Antibody design against a DUF3237 family protein

The target is a DUF3237 family protein from Bacillales.

Target sequence: MPKLLYKISGRFVKIDEIGNIPGGERKNFHFMGDCEGEQLKGTLRGVDYALTKDGTVHIHIHELFTTDQGEKITIERNGHSLPSEDPDMILLEGTGRAGTGSSRLAWLNEVPIVWKAWINRKDVHFSAEVYHS

Starting Fv, numbered sequentially along each chain: VH: EVQLQESGPSLVKPSQTLSLTCSVTGDLVADYEWSWIRKFPGNKLEYMGYIDYDGNTYYHPSLKSRISITRDTSKNQYYLQLNSVTTEDTATYYCARAQLLYWGQGTSVTVSS VL: DIVLTQSPATLSVTPGDSVSLSCRASQSVDLDLHWYQQKSHESPRLLIKYALMLISGIPSRFSGSGSGTDFTLSINSVETEDFGMYFCQQTDSKPSTFGGGTKLEIK

Modelled complex:
């Protein structure tokens, strides 16, 4: 069973509208969030280099998680959108990897992660959950 | 809840060493990065430095030759030592946890010739 | 060192007014700018982290905006407990630095 590592309460802060390129429509979504988890509590920020192709949003995220302890974790996530019954909601899922030089969190270097996210199109806020796979 | 409390002398003579203690409850000193900040007369704040969760330190360059930040994890305390003080070191000194969400109450230190 | 310039130095208002406090950095600090309140005889209190994110427990009348070099702390409908000093801090570059402060006082 996947174990929850942390939840993200986030918001979008800037969008780079690149437009149509070969392969789809590109937007870069800059975001920040608060993270709550048993061992992982802090603030994150990152960029989703999103590509929309054939109705599916493809996700590529680079983010920095700064823990309340002062530790730094780099996280790379990849994913895609899912069909949603609510036209105002975007559902996302994917995988990722974390890296850190922290001794306390060195186990994160060994662990693949999986994640889900929920975005309301009418809101700058989003929620996500990140799991140990 | 996390509480920080500074203690130490309120008066130090020029050329002496200022030594302050921050006592922490609610969190383990070993697990976090901890900072010292001071506020001069006239409301100027200066970030002095920190000791991180691995025990590594960072010091403001202007203080590097005379500052030391250490910790004693068995007492759940960390310390500021400032050598060769002058009247320009007169300030209120604060301890704080990383991200500066939690601050001590501050301790006023006067350096008087 | 990155210099943070806060303006105005003093802002005199009547409770119920809405105000904006400015912090300008000598070079870009991206979003690594934080806002603090300090009342007389108290420790600084973190209000806003990373330019935009309101700290839990801080009233929603406080908000932050800006990025890069120009930042604003806004207070909608100032209350009597809001009077005091306000400082900005950057954590983009070491050494971390603070602004000189804005005193918010009753008119």

All structures and outcomes here are computed predictions, untested by experiment.

1. The first edit is VH A98L, in CDR-H3, where alanine grazes the target loop at D68, Q69 and G70. The predicted effect is strongly negative. Leucine makes only glancing contacts, and VH E33 loses its backbone hydrogen bond to target Q69. The larger side chain probably crowds the loop, so the starting design remains the incumbent.

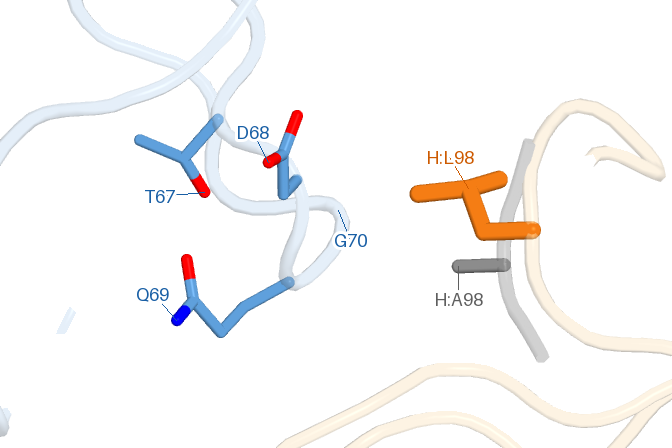
VH A98L beside target T67 to G70, with the old side chain gray, the new one orange and target residues blue. In every panel, a dashed line is a polar contact in that particular model; a bond that most other predictions lack is treated as absent in the text.

2. This round combines VH D31A, VH R97Q and VL D30S. The old residues lightly touch target Q69, D68 and R45, respectively. The predicted effect is sharply negative, and the variant cannot be placed reliably on the target. Lost charge complementarity near D68 and R45 may contribute, but no single edit can be blamed.

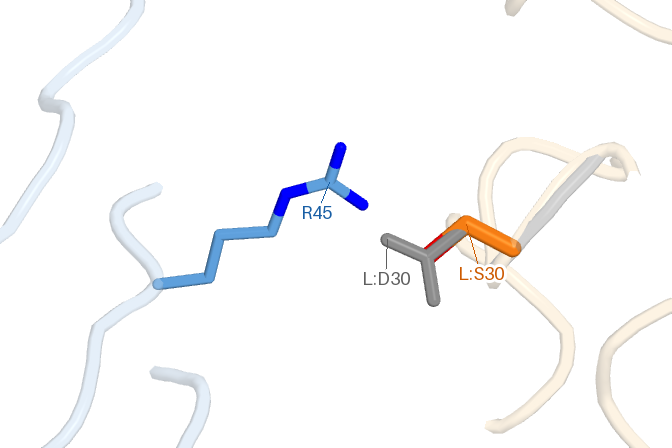
VL D30S near target R45, with the variant overlaid on the earlier design's pose.

3. Next come VH R97L, VL L31Q and VL D32E. VH R97 brushes target D68, VL L31 skims V13, M32 and R45, and VL D32 forms a salt bridge with R45. The set has a large negative predicted effect and leaves the binding position uncertain. Glutamate keeps the charge but lengthens its reach, while glutamine brings polarity to a hydrophobic patch. Either could matter, as could losing the arginine.

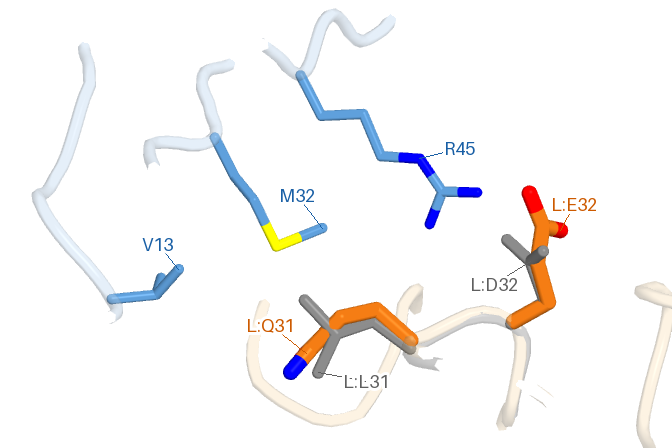
VL D32E and L31Q near target V13, M32 and R45, overlaid on the earlier design's pose.

4. VH E33Q is paired with VL I55V. The glutamate's backbone hydrogen-bonds to that of target Q69, while the isoleucine has no lasting target contact. The predicted effect is positive, and the variant becomes the incumbent. Glutamine keeps the bond and valine stays off the target, so the contacts do not explain the gain. Removing a negative charge near acidic D68 and E71 may help, though neither edit is tested alone.

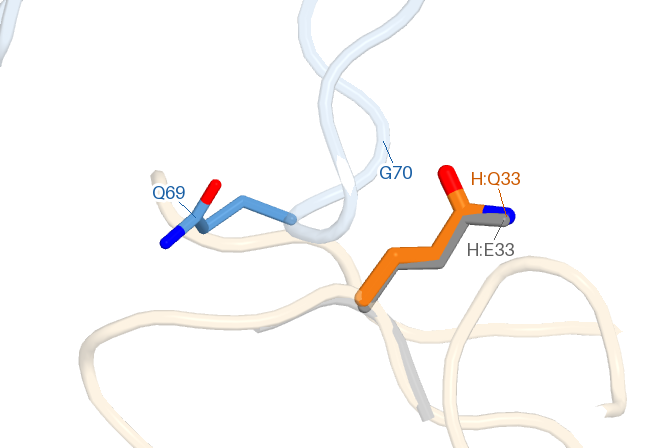
VH E33Q beside target Q69 and G70.

5. VH A98G removes the methyl group near target D68 to G70, and VL D32Y replaces a salt-bridge partner of target R45. Together they have a negative predicted effect. Glycine grazes only D68 and tyrosine merely brushes R45, although VL D30 now pairs with that arginine. The substitute bridge seemingly cannot make up for what is lost.

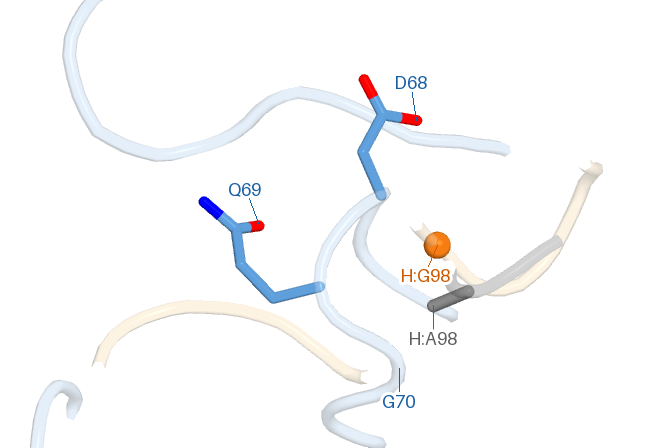
VH A98G beside target D68, Q69 and G70.

6. VH Y53H changes a CDR-H2 tyrosine that lies against target G70 and E71. The predicted effect is heavily negative, and no dependable binding arrangement emerges. A ring alone is apparently insufficient here, perhaps because histidine is more polar and offers less hydrophobic surface.

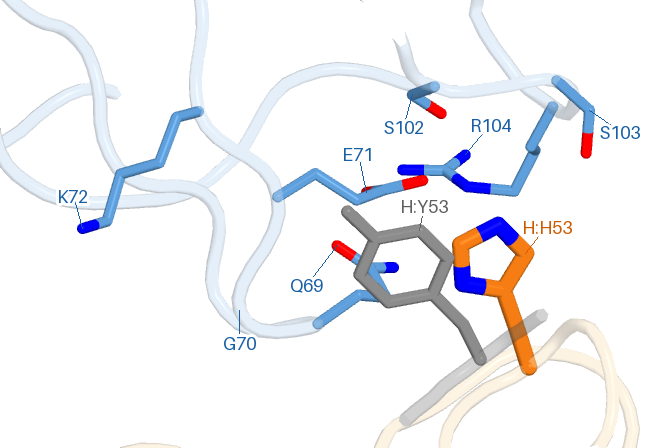
VH Y53H near target Q69 to K72 and S102 to R104.

7. VL L31Y replaces a CDR-L1 leucine in light contact with target M32 and R45. Here the predicted effect is positive, and the tyrosine joins the incumbent. It packs against M32, while neighboring VL D30 gains a salt bridge to R45. Aromatic rings pair well with methionine, and the broader contact may also settle the loop so that its aspartate reaches the arginine.

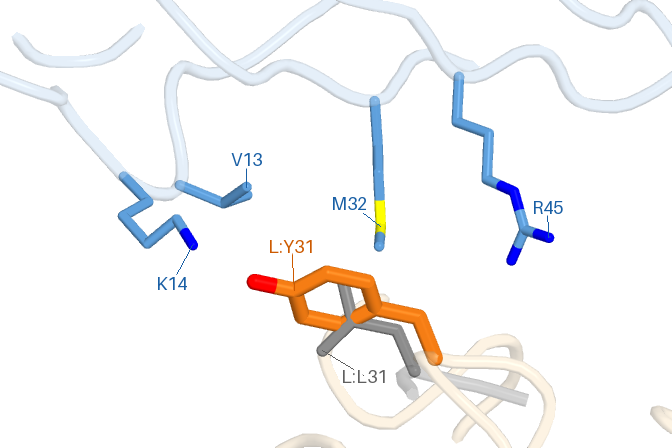
VL L31Y near target V13, K14, M32 and R45.

8. This round makes VH W34R, VH Y53L and VL D92N. Of the old residues, only the tyrosine steadily touches the target, at G70 and E71. The combination's predicted effect is positive, and all three edits carry forward. Leucine rests on Q69 and E71, VH A98 now packs against Q69, and the other two new residues remain off the target. A snugger fit around Q69 is a plausible cause, but the credit belongs to the group.

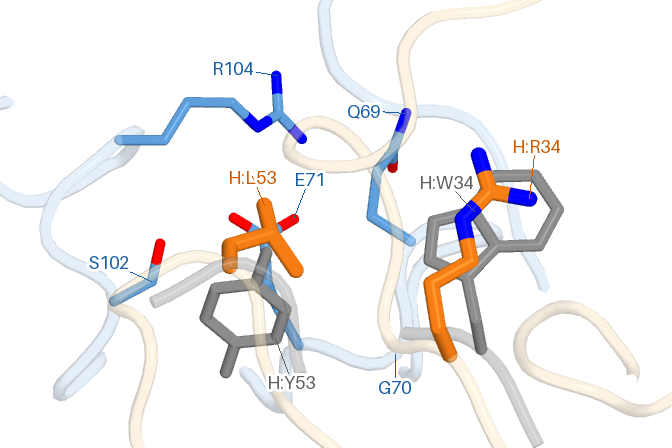
VH Y53L and W34R, with target Q69 to E71, S102 and R104.

9. VH D54S alters a hydrogen-bond partner of target S103, and VL M53A shortens a side chain covering target M32, G33 and T43. The result is a large negative predicted effect. Serine only skims S103, and alanine loses steady contact altogether. Both seem too short to do their predecessors' work, though their separate costs are unknown.

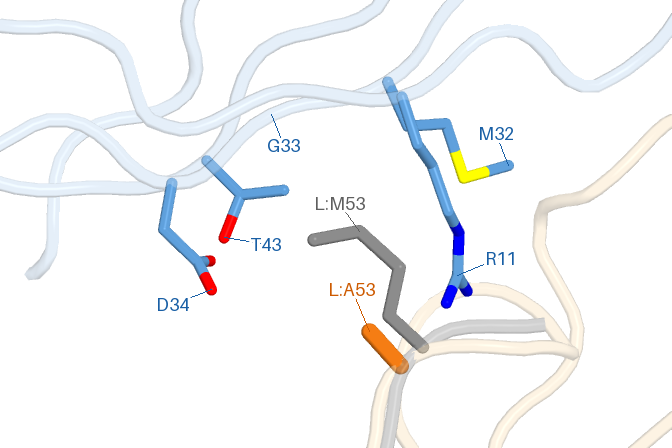
VL M53A near target R11, M32, G33, D34 and T43.

10. The edits are VL D30G, Y31L and Y50I. The aspartate pairs with target R45, Y31 packs on V13 and M32, and Y50 on M32 and T43. Their joint predicted effect is strongly negative. The salt bridge disappears, leucine makes only slight contact, and isoleucine holds M32 alone. VL M53 also slips off T43. The smaller residues probably leave this strand surface poorly covered, consistent with round 7.

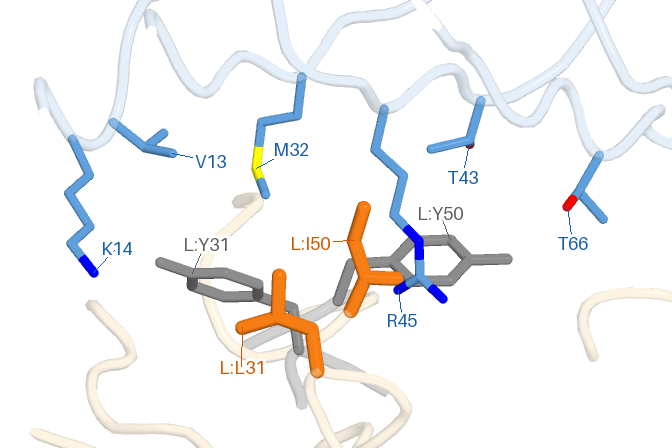
VL Y50I and Y31L near target V13, K14, M32, T43, R45 and T66.

11. VH Y32V replaces a CDR-H1 tyrosine lying across target D68 and Q69. The predicted effect is negative. Valine retains Q69 but no longer packs against D68, suggesting that it is too short to span both.

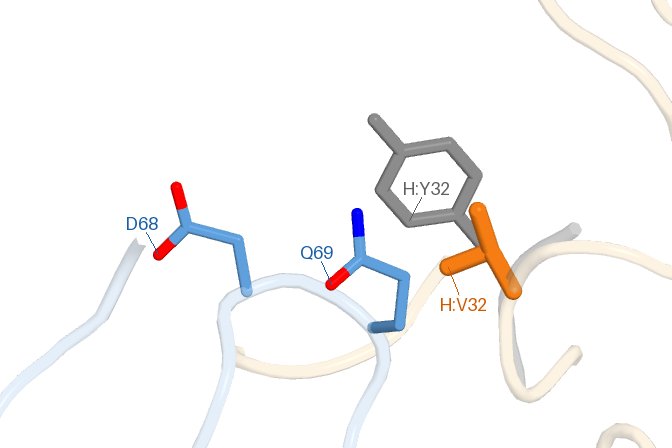
VH Y32V beside target D68 and Q69.

12. VH Y32H puts a smaller ring in place of the same tyrosine over target D68 and Q69. This too proves negative in the prediction. Histidine keeps only Q69, while VH A98 loses its packing on Q69 and VH Q99 its packing on D68. Tyrosine's full size may both cover the target loop and support the neighboring CDR-H3 contacts.

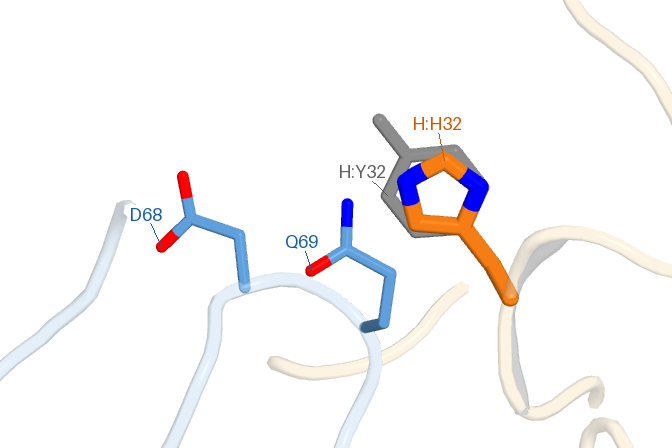
VH Y32H beside target D68 and Q69.

13. VH R34W and L53Y restore two starting residues, alongside VH Q99L. The arginine is off the target, L53 touches Q69 and E71, and Q99 rests on D68. The net predicted effect is negative. Tryptophan makes no steady contact, tyrosine meets G70, E71 and S102, and L99 only grazes T66 and T67. VH A98 also loses its packing on Q69. A looser hold on D68 and Q69 likely outweighs the added S102 contact.

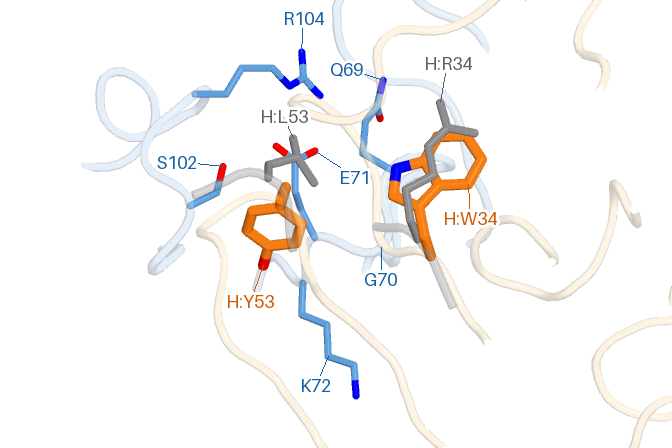
VH L53Y and R34W, with target Q69 to K72, S102 and R104.

14. VH D31N and Y32K accompany VL L52G. The aspartate brushes target Q69, the tyrosine covers D68 and Q69, and the leucine packs on V13 and M32. The predicted effect is severely negative, with no trustworthy placement on the target, and the incumbent stands. Stripping packing residues from both chains at once may be responsible.

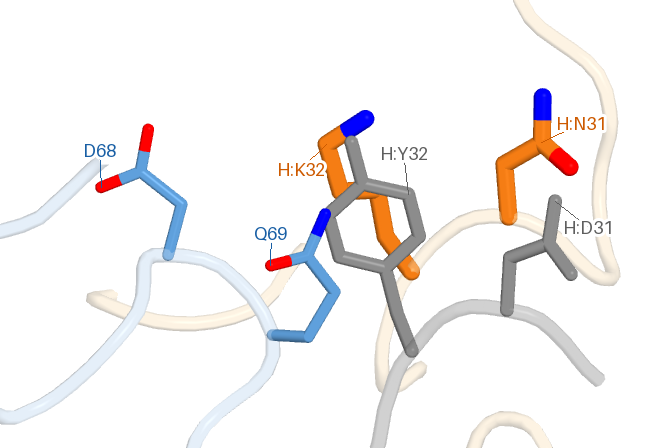
VH Y32K and D31N beside target D68 and Q69.

The best design is the incumbent from round 8, carrying VH E33Q, W34R and Y53L with VL L31Y, I55V and D92N. Its interface is confidently modelled and is predicted to be far better than the starting one.

Final sequence: VH: EVQLQESGPSLVKPSQTLSLTCSVTGDLVADYQRSWIRKFPGNKLEYMGYIDLDGNTYYHPSLKSRISITRDTSKNQYYLQLNSVTTEDTATYYCARAQLLYWGQGTSVTVSS VL: DIVLTQSPATLSVTPGDSVSLSCRASQSVDYDLHWYQQKSHESPRLLIKYALMLVSGIPSRFSGSGSGTDFTLSINSVETEDFGMYFCQQTNSKPSTFGGGTKLEIK

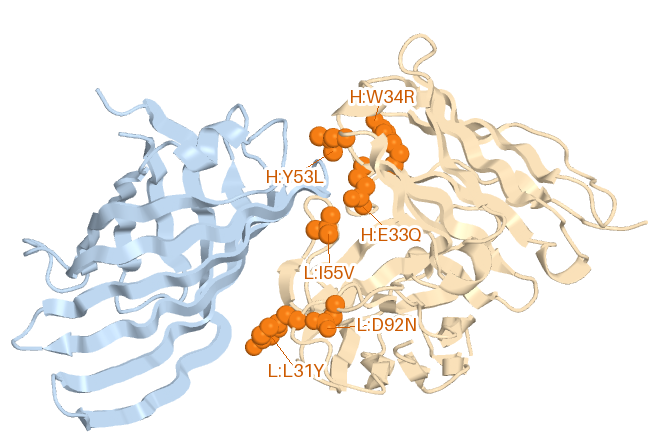
The final complex, with the target pale blue, the binder pale orange and side chains that differ from the start as orange spheres.

The predictions favor a binder that holds two neighboring patches of this target. At the loop containing D68 and Q69, they favor tyrosine at VH 32, a backbone hydrogen bond from VH 33, and small alanine at VH 98 beside glutamine at VH 99. Hydrophobic leucine at VH 53 covers Q69 and E71, and VH D54 hydrogen-bonds to S103.

On the strands, they favor aromatic and large aliphatic side chains over target V13, M32 and T43, supplied by VL Y31, Y50, L52 and M53. Complementary charges border this patch, with VL D30 and D32 pairing with R45, and VL K49, which is never varied, pairing with D34.

The clearest things to avoid, each predicted to be harmful on its own, are leucine at VH 98, histidine at VH 53, and valine or histidine at VH 32. Combined edits also argue, less directly, against shrinking the VL packing residues or replacing the aspartates that face R45.